An arginine on a strand, with two glutamates close by in sequence, was the most distinctive feature of the surface targeted here, on a cysteine dioxygenase family protein from Bacteroidota.

Target sequence: MQAISSIEELVEVLPHCSGTEFIDITKKLSLGPDDLEPFAHWDEDSYTRNCVSRNDDYELILLCWEPGQETPIHCHNGEECWVYSVQGDLEERRFKLIDEQKDQDDLKETRRAMMREGRVAYMNDDMGFHSLHNLSEERAMTLHLYVSPIDSCRVYDEEEECFVRKEMQYTSFEGDLLED

That arginine, Arg94, lay near Glu91 and Glu92, and the neighboring strands added Arg111, Arg112 and Arg119. Around this charged patch were greasier places to bind: Ile23, Trp82, Met114, Met115, Val120 and Tyr122. The binder was an antibody Fv with a heavy chain (HC) and a light chain (LC), each numbered sequentially from its first residue.

Starting Fv, HC then LC: VH: QVQLVQSGAEVKKPGASVKVSCKASGYTLKVLSSHWVRQAPGQGLEWMGTIDLENGVTNYAQKFQGRVSMTRDTSTSTVYMELSSLRYEDTAVYYCARDDDELPSPYFDIWDVALLYWGQGTLVTVSS VL: QSVLTQPASVSGSPGQSITISCTGTSSNLLFFFFISWYQQHPGKAPKLMIYEVDERPSGVSSRFSGSKSGNTASLTISGLQAEDEADYYCFSNDSDDELVFGGGTKLTVL

Predicted structure:
């Protein structure tokens, strides 16, 4: 029963895991805000995306959320996603497409629930789309593992009422803030 | 100690509707969702759908879409399942069941469901 | 038809161990990770025996254990007793975002 209590430990085991072996990793996670501080960046206009570690086989990013910040409804570009709340509770909302005809995509919200601090969620595109929301008065941090890098994904455009492909951008890379 | 008590048996004609209630006693503040499961005579268990008790969002099995409606009354800790356009094959025992957030789990997933509490069942008979 | 396949029946003698299988048809193994097992005696509501493949709720005998390999989950009952004679169901999600029970297995204790 070895806890994973540092980013260095996590990055060491990730290349050796596949499929259900990621479940064992999620049971051992014991990371707090202090362990992620070197990678954390905050922005008052939007949540931030901070690449912690990346190679051809996985992408590990830290999202930092001021109060009230949220993601759009999005997919994971065919990749598996694990989300661990390092700090704070987030509301997850899940959606399925009803009709993707023509220039509109009709969505059905299938569930909304509170992802509590220290808990892990799993998502893939067969399970649909989701959005995450920091509805609290406090900052939040979530650590995201993609079992292959996601450089673009479909994001729901509320004005056009359809999904559009969006190229993903980092706020920082391995702790270093990237220029606008 | 936590008990789910369902309404009594019903006899209905084809084409009618039935509404089964399920009231929790003991304490339900931490209950995440309520499920309905039926069992025809001599047959296995069949999941019908779920309702999230905090926000009322429902998810119905595709087989019952359009005929089933689930609602909740948080003030009385009661959930309802209504099945319309009844057929002879809807004759079954209908169970309510609830998961419990107090089971140890490192995971949060909407399909990580462990039906810990079960009602006594409600027999619905469809006959002419 | 259920996407979770169980044998229709299994049997064993008192004191033996038996295993009941539950096989999913989906290639996505993570859908079948969140599997639970239920025991049902005649005329009674089901009882949760195992959740999350191998976790036992409080009050369930350690004679009951769960495991999973590939697309197949297994419920093992050791030290078989007459009271274990019941129907057993696995329960999980399928690839269509629905929850589904297996077809059920009747355990007979001879």
């Amino acid at each position: 029963m070895q806890a994973i209590s540092s980013i260095e430990e996590l990055v060491e085991v990730l290349p050796h895991c596949s499929g259900t072996e990621f479940i064992d990793i999620t049971k051992k996670l014991s990371l707090g805000p202090d362990d992620l501080e070197p990678f954390a960046h905050w922005d008052e206009d939007s949540y931030t995306r901070n690449c912690v570690s990346r190679n051809d086989d996985y992408e590990l990013i830290l999202l930092c959320w001021e109060p009230g910040q949220e993601t759009p409804i999005h997919c994971h570009n065919g990749e598996e996603c694990w989300v661990y709340s390092v700090q704070g509770d987030l509301e997850e909302r899940r959606f399925k497409l009803i009709d993707e005809q023509k220039d509109q995509d009709d969505l059905k919200e299938t569930r909304r629930a509170m992802m509590r601090e220290g808990r892990v969620a799993y998502m893939n595109d067969d399970m649909g789309f989701h959005s995450l929301h920091n509805l609290s008065e406090e900052r939040a941090m979530t650590l995201h593992l993609y079992v292959s890098p996601i450089d673009s994904c479909r994001v729901y455009d509320e004005e056009e009422e359809c999904f559009v492909r969006k190229e993903m951008q980092y706020t920082s890379f391995e702790g270093d803030l990237l220029e606008d | 100690q936590v008990q789910l008590v369902q309404s009594g048996a019903e006899v209905k004609k084809p084409g009618a509707s039935v509404k089964v209630s399920c009231k929790a006693s003991g304490y339900t503040l931490k209950v995440l969702s309520s499920h309905w499961v039926r069992q025809a005579p001599g047959q296995g268990l069949e999941w019908m759908g779920t309702i999230d008790l905090e926000n009322g969002v429902t998810n119905y099995a595709q087989k019952f879409q359009g005929r089933v409606s689930m609602t909740r009354d948080t003030s009385t800790s009661t959930v309802y399942m209504e099945l319309s356009s009844l057929r002879y094959e809807d004759t079954a025992v209908y169970y309510c069941a609830r998961d419990d957030d107090e089971l140890p789990s490192p995971y949060f997933d909407i399909w990580d469901v462990a039906l810990l509490y079960w009602g006594q069942g409600t027999l619905v008979t469809v006959s002419s | 038809q259920s996407v979770l396949t169980q044998p229709a029946s299994v049997s064993g003698s008192p004191g033996q161990s038996i295993t009941i299988s539950c096989t999913g048809t989906s290639s996505n193994l993570l859908f079948f990770f969140f599997i639970s097992w239920y025991q049902q005696h005649p005329g009674k509501a089901p009882k949760l025996m195992i959740y999350e493949v191998d976790e036992r709720p409080s009050g369930v005998s350690s004679r009951f254990s769960g495991s999973k390999s590939g697309n197949t989950a297994s419920l093992t009952i050791s030290g078989l007793q007459a009271e274990d004679e019941a129907d057993y169901y696995c329960f999980s999600n399928d690839s269509d975002d629905e929850l589904v029970f297996g077809g059920g297995t009747k355990l007979t204790v001879l």

In the starting model, HC Asp109 formed a salt bridge with target Arg94, HC Tyr107 packed on Thr26, Lys27 and Val120, and LC Phe33 packed on Ile23. All structures and binding changes came from a computer model, and nothing was measured in the lab. Each mutant was compared with the parent, the best design up to that point.

The first mutant was LC N28T/D96K. LC Asn28 sat at the edge of target Tyr122 and Asn124, while LC Asp96 had no steady contact. The mutant was expected to be a stronger binder and became the parent. LC Lys96 made a backbone hydrogen bond to the target's own Lys96, and HC Val57 now packed on Glu109 and Arg111. LC Thr28 touched nothing steadily, and the contacts do not show clearly where the gain arose.

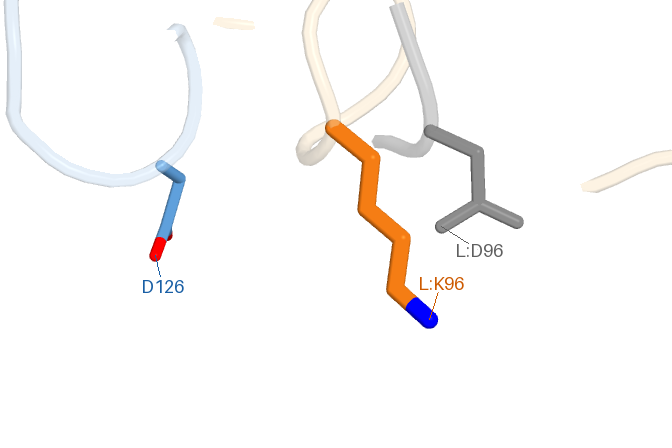
Close-up of LC D96K near target Asp126, with the old side chain in gray, the new one in orange and the target in blue. Each close-up shows one of several predicted models, with close polar atoms joined by dashes; some don't hold up in repeat predictions, and the text doesn't count them.

The next mutant was HC V57H with LC F33M. HC Val57 packed on target Glu109, Thr110 and Arg111, and LC Phe33 on Ile23, Trp82 and Tyr122. The pair was predicted to bind far worse, so the parent stayed. LC Met33 kept all three of its neighbors, but HC His57 only grazed Thr110 and the pose shifted. Losing a compact, greasy side chain at HC 57 may have contributed.

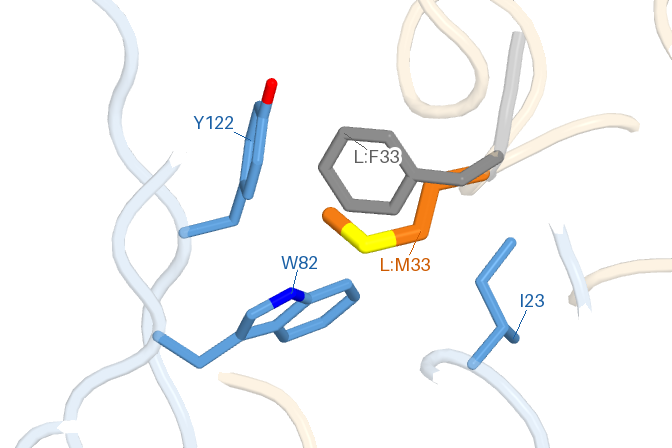
Close-up of LC F33M with target Ile23, Trp82 and Tyr122.

HC F108Y was then joined with LC S95R. HC Phe108 packed on target Ala113, Met114 and Met115, and LC Ser95 lay at the margin of Asp126. The predicted effect was positive, and both mutations were carried forward. HC Tyr108 packed on Thr26, Lys27 and Val120 and hydrogen-bonded to Thr26 and the backbone of Ile23, while LC Arg95 formed salt bridges with Glu80 and Asp126. The added polar group and positive charge probably suited these partners, though the two effects cannot be separated.

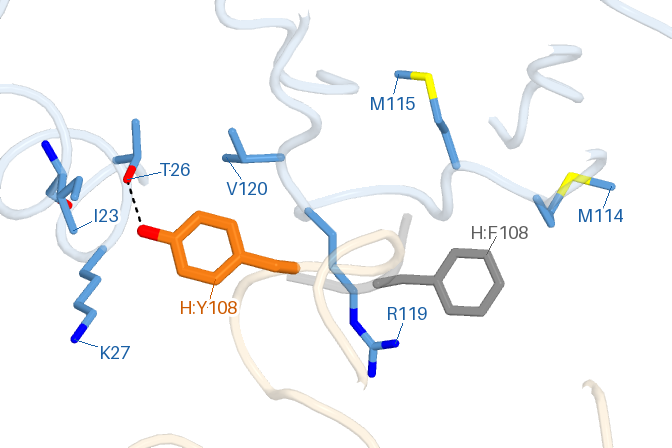
Close-up of HC F108Y with target Ile23, Thr26, Lys27, Met114, Met115, Arg119 and Val120.

LC F31K/R95H altered two light-chain contacts: LC Phe31 packed on target Glu80 and Tyr122, and LC Arg95 held its two salt bridges. This mutant was expected to be a much weaker binder and was dropped. LC Lys31 kept only Glu80, and LC His95 kept a hydrogen bond to Asp126 but no salt bridge. Histidine is often uncharged, which may have weakened the pairing with the acidic residues.

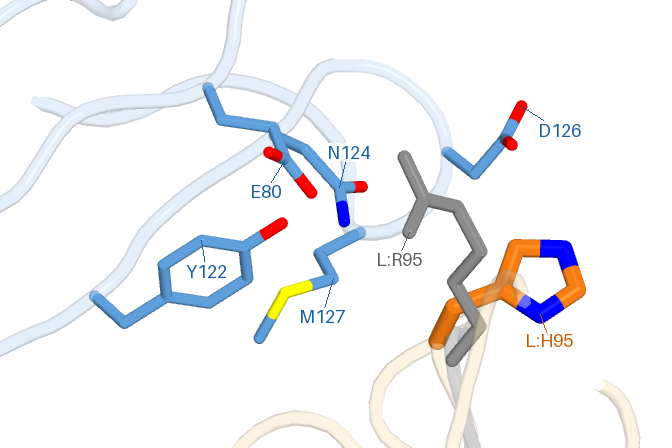
Close-up of LC R95H with target Glu80, Tyr122, Asn124, Asp126 and Met127.

HC N59P came with LC F32L. HC Asn59 packed on target Thr110, whereas LC Phe32 had no steady contact. The pair was predicted to destabilize the complex strongly, and the parent was kept. HC Pro59 hardly met Thr110, LC Leu32 still touched nothing steadily, and neighboring HC Thr58 lost its hydrogen bonds to Lys108. Proline's rigid ring may have disturbed that stretch of the loop.

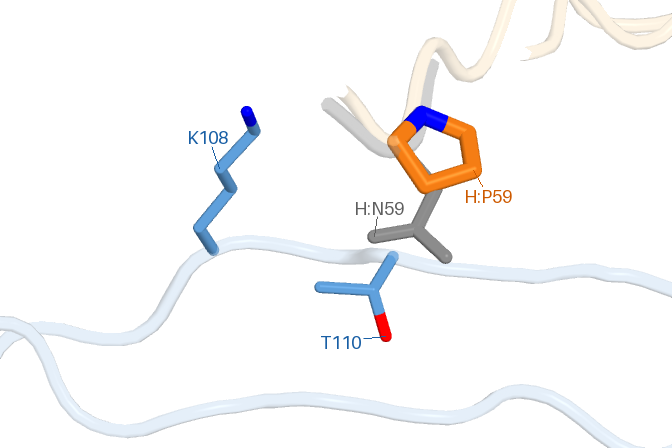
Close-up of HC N59P with target Lys108 and Thr110.

HC Y108G was paired with LC R95K. HC Tyr108 had its packing and hydrogen bonds around target Thr26, and LC Arg95 its salt bridges with Glu80 and Asp126. The mutant was predicted to bind worse and was not adopted. HC Gly108 lay only near Arg119 and Val120, and LC Lys95 kept Asp126 but not Glu80. The missing tyrosine side chain is a plausible cause, though the light-chain change may also have counted.

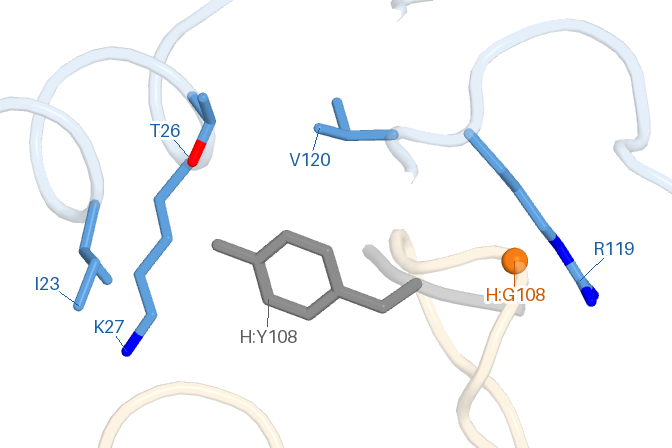
Close-up of HC Y108G with target Ile23, Thr26, Lys27, Arg119 and Val120.

In HC Y108R/I110P, the same tyrosine was replaced along with HC Ile110, which packed on target Ala121. The predicted effect was negative, and the parent remained. HC Arg108 sat loosely by Arg119 and Val120, without the tyrosine's contacts, and HC Pro110 packed on Met115 instead. Placing a positive charge near Arg119 was probably unhelpful.

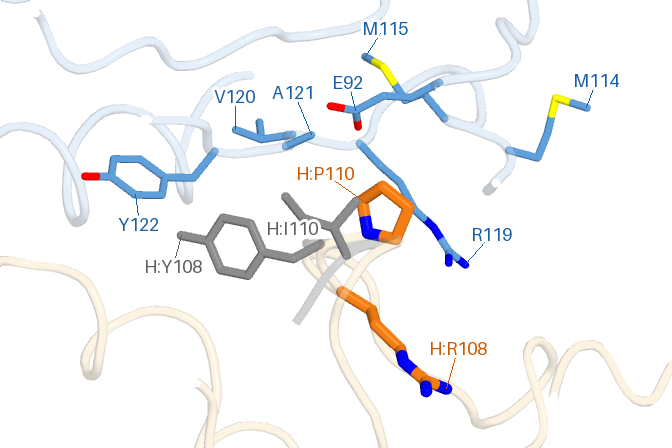
Close-up of HC Y108R/I110P with target Glu92, Met114, Met115, Arg119, Val120, Ala121 and Tyr122.

HC P104Q was tested with LC D97I. HC Pro104 skirted target Arg119, while LC Asp97 formed a salt bridge with Arg94 and packed on Met127. Predicted binding was essentially unchanged, so the parent stayed. HC Gln104 had no steady contact; LC Ile97 lost the salt bridge yet packed on both Arg94 and Met127. That greasy contact may have made up for the lost charge pairing.

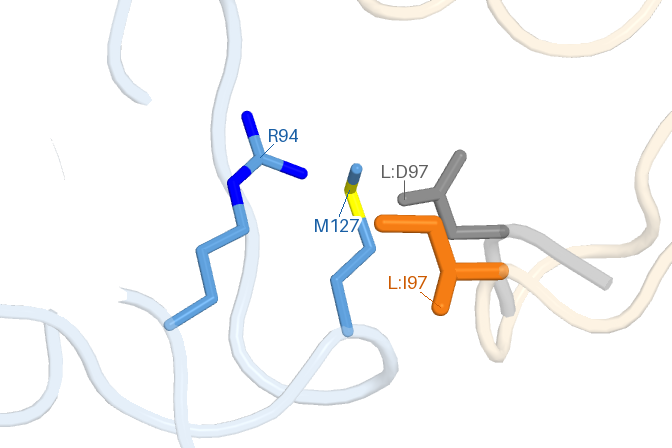
Close-up of LC D97I with target Arg94 and Met127.

HC Y108W and LC D97E were introduced together, again replacing the tyrosine near target Thr26 and the aspartate paired with Arg94. The mutant was expected to be a weaker binder and was set aside. LC Glu97 kept the salt bridge and the packing on Met127. HC Trp108 packed on Val120 and Ala121 but lost the hydrogen bonds to Thr26 and the Ile23 backbone, a likely part of the cost.

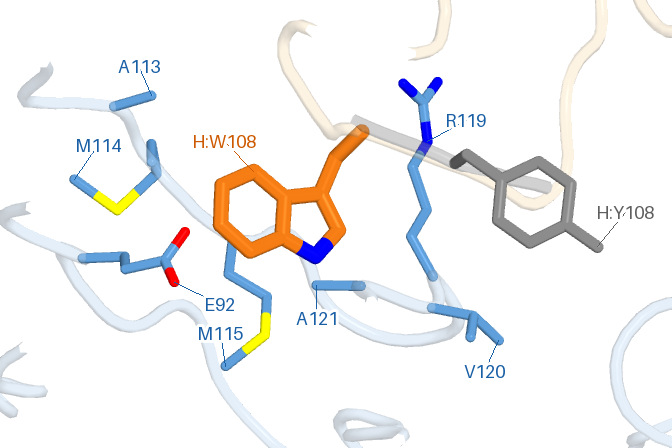
Close-up of HC Y108W with target Glu92, Ala113, Met114, Met115, Arg119, Val120 and Ala121.

HC N55H/P106K changed HC Asn55, which packed on target Arg112, and HC Pro106, which just reached Arg119. It was predicted to stabilize the complex and became the new parent. HC His55 still packed on Arg112. HC Lys106 packed on Lys27, Leu29 and Val120, and its side chain hydrogen-bonded to the backbones of Leu29 and Gly118. The pose shifted, so HC Tyr107 took over the bonds to Thr26 and Ile23 while HC Tyr108 packed near Met114 and Met115. The long, polar lysine probably helped, but it was not tested alone.

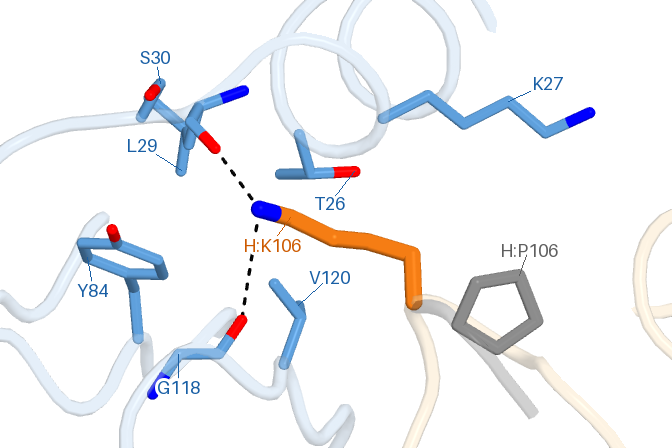
Close-up of HC P106K with target Thr26, Lys27, Leu29, Ser30, Tyr84, Gly118 and Val120.

HC W111E was combined with LC L30I. HC Trp111 packed on target Arg119, and LC Leu30 on Ile23, Trp82 and Tyr122. The predicted effect was negligible, and the parent was retained. HC Glu111 came only near Arg111, and LC Ile30 kept just Tyr122. The contacts do not explain why this thinner packing cost so little.

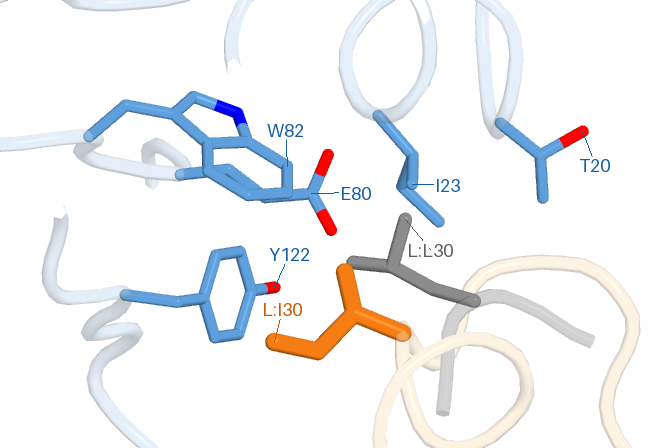
Close-up of LC L30I with target Thr20, Ile23, Glu80, Trp82 and Tyr122.

HC Y107F/LC D97H removed a hydroxyl and a charge. HC Tyr107 packed on target Thr26, Lys27 and Val120 and hydrogen-bonded to Thr26 and the backbones of Ile23 and Lys27; LC Asp97 still paired with Arg94. The mutant was predicted to bind about as well as the parent, which was kept. HC Phe107 packed on Ile23, Lys27, Trp82 and Val120, and LC His97 kept only Met127. The retained aromatic ring may have offset the lost hydrogen bonds.

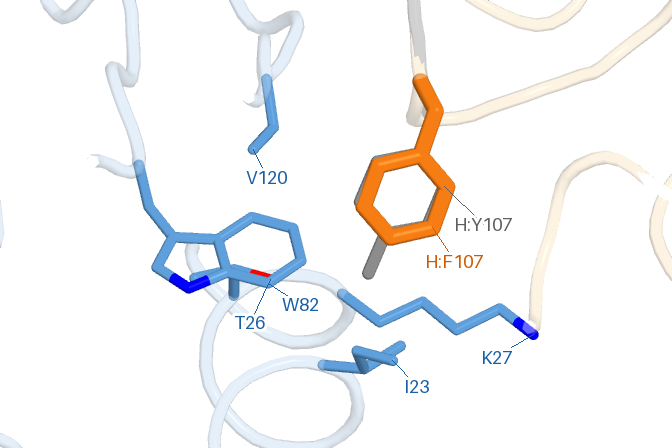
Close-up of HC Y107F with target Ile23, Thr26, Lys27, Trp82 and Val120.

HC Y108S was joined by LC F31W. In the shifted pose, HC Tyr108 packed broadly on target Glu92, Arg111, Ala113, Met114, Met115 and Ala121, and LC Phe31 lay at the fringe of Tyr122 and Asn124. No real change in binding was predicted, and the parent stayed. HC Ser108 packed only on Met115 but kept the backbone pairing with Val120, which may have held the loop in place. LC Trp31 had no steady contact.

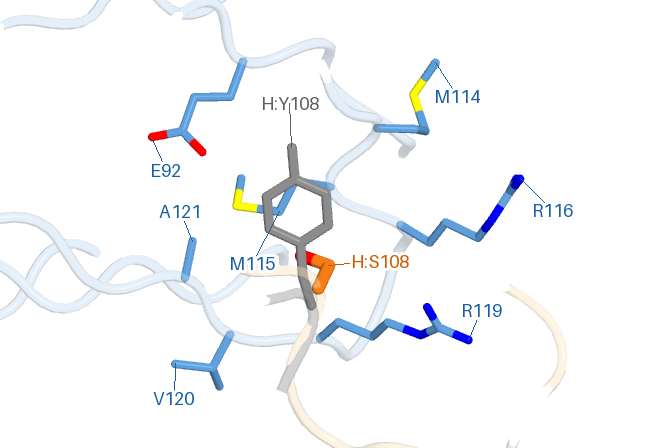
Close-up of HC Y108S with target Glu92, Met114, Met115, Arg116, Arg119, Val120 and Ala121.

LC F31M/D97N changed that same peripheral phenylalanine and the aspartate paired with target Arg94. The mutant was expected to bind about equally well, and the parent was not replaced. Both LC Met31 and LC Asn97 packed on Met127, although the salt bridge was gone. The added greasy contact may have balanced the lost charge.

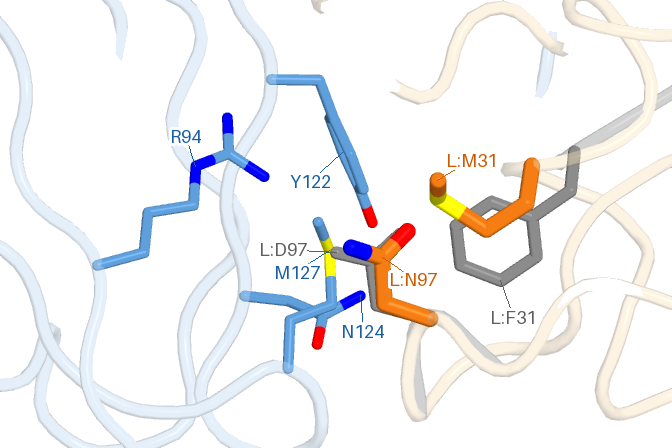
Close-up of LC F31M/D97N with target Arg94, Tyr122, Asn124 and Met127.

HC H55Q was tested with HC D109W. HC His55 packed on target Arg112. HC Asp109 sat close to like-charged Glu92, but formed salt bridges with Arg94 and Arg111 and a hydrogen bond to the Tyr122 backbone. The pair was predicted to destabilize the complex, and the parent held. HC Gln55 still packed on Arg112, while HC Trp109 packed only on Trp82. Losing the negative charge between two arginines is a likely contributor.

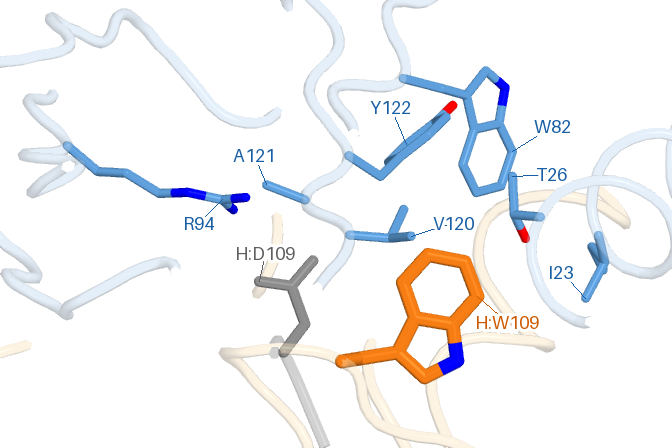
Close-up of HC D109W with target Ile23, Thr26, Trp82, Arg94, Val120, Ala121 and Tyr122.

HC Y108Q/D109Y altered two adjacent residues, the tyrosine packed near target Met114 and Met115 and the aspartate paired with Arg94 and Arg111. Predicted binding was nearly the same, so the parent was kept. The pose shifted: HC Gln108 packed on Arg119, HC Tyr109 packed on Ala121 and Tyr122, and HC Trp111 hydrogen-bonded to Glu92. These new contacts may have compensated for the lost salt bridges.

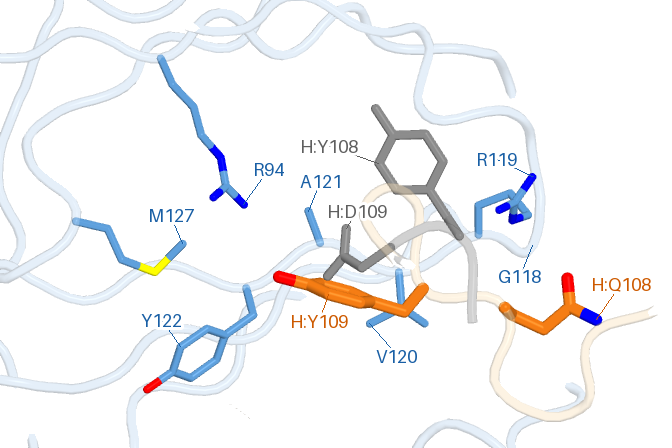
Close-up of HC Y108Q/D109Y with target Arg94, Gly118, Arg119, Val120, Ala121, Tyr122 and Met127, the old binder laid onto the new pose.

The last mutant was HC V57D/LC K96L. HC Val57 packed on target Glu109, Thr110 and Arg111, and LC Lys96 made its backbone hydrogen bond to the target's Lys96. It was expected to be a far weaker binder and was rejected. HC Asp57 lay close to like-charged Glu109, a probable source of repulsion, while LC Leu96 packed on Met127.

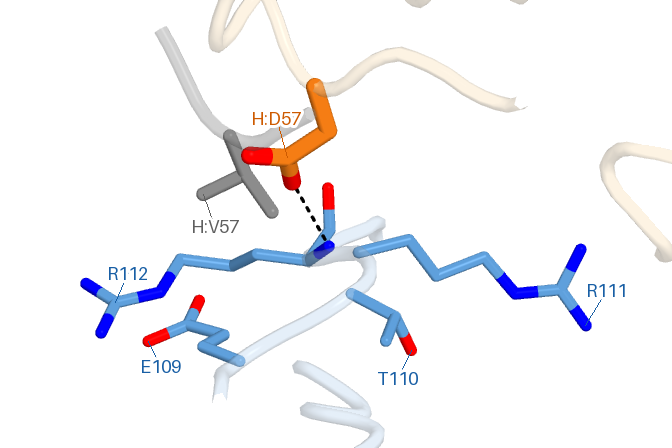
Close-up of HC V57D with target Glu109, Thr110, Arg111 and Arg112.

The overall best was therefore the parent carrying HC N55H/P106K/F108Y and LC N28T/S95R/D96K, predicted to bind far better than the starting Fv.

Final Fv, HC then LC: VH: QVQLVQSGAEVKKPGASVKVSCKASGYTLKVLSSHWVRQAPGQGLEWMGTIDLEHGVTNYAQKFQGRVSMTRDTSTSTVYMELSSLRYEDTAVYYCARDDDELPSKYYDIWDVALLYWGQGTLVTVSS VL: QSVLTQPASVSGSPGQSITISCTGTSSTLLFFFFISWYQQHPGKAPKLMIYEVDERPSGVSSRFSGSKSGNTASLTISGLQAEDEADYYCFSNDRKDELVFGGGTKLTVL

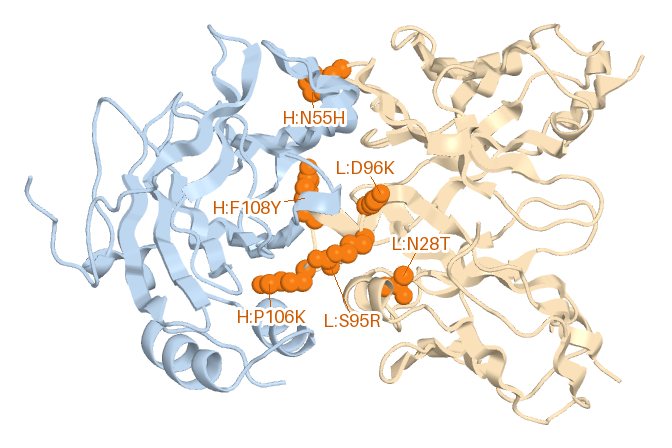
The whole final complex, with the target in pale blue, the binder in pale orange and the side chains that differ from the start as orange spheres.

For this target, the predictions favored a heavy chain that carried most of the interface. At HC 57 they favored a small, greasy side chain against Glu109, Thr110 and Arg111; histidine and aspartate both fared far worse, though each came with a second mutation. HC 59 is better spared proline, with the same caution. At HC 106, a long, polar lysine suited the backbones of Leu29 and Gly118. HC 107 called for an aromatic ring, with or without its hydroxyl. Tyrosine served HC 108 best in the earlier pose, but once HC Lys106 was present, serine and glutamine were tolerated. At HC 109, aspartate suited Arg94 and Arg111, and tryptophan is best avoided, although tyrosine was tolerated when the pose shifted. On the light chain, arginine at LC 95 matched acidic Glu80 and Asp126, while histidine and lysine appeared only in weaker combinations. LC 97 was forgiving, since losing its salt bridge with Arg94 changed little in three different pairs.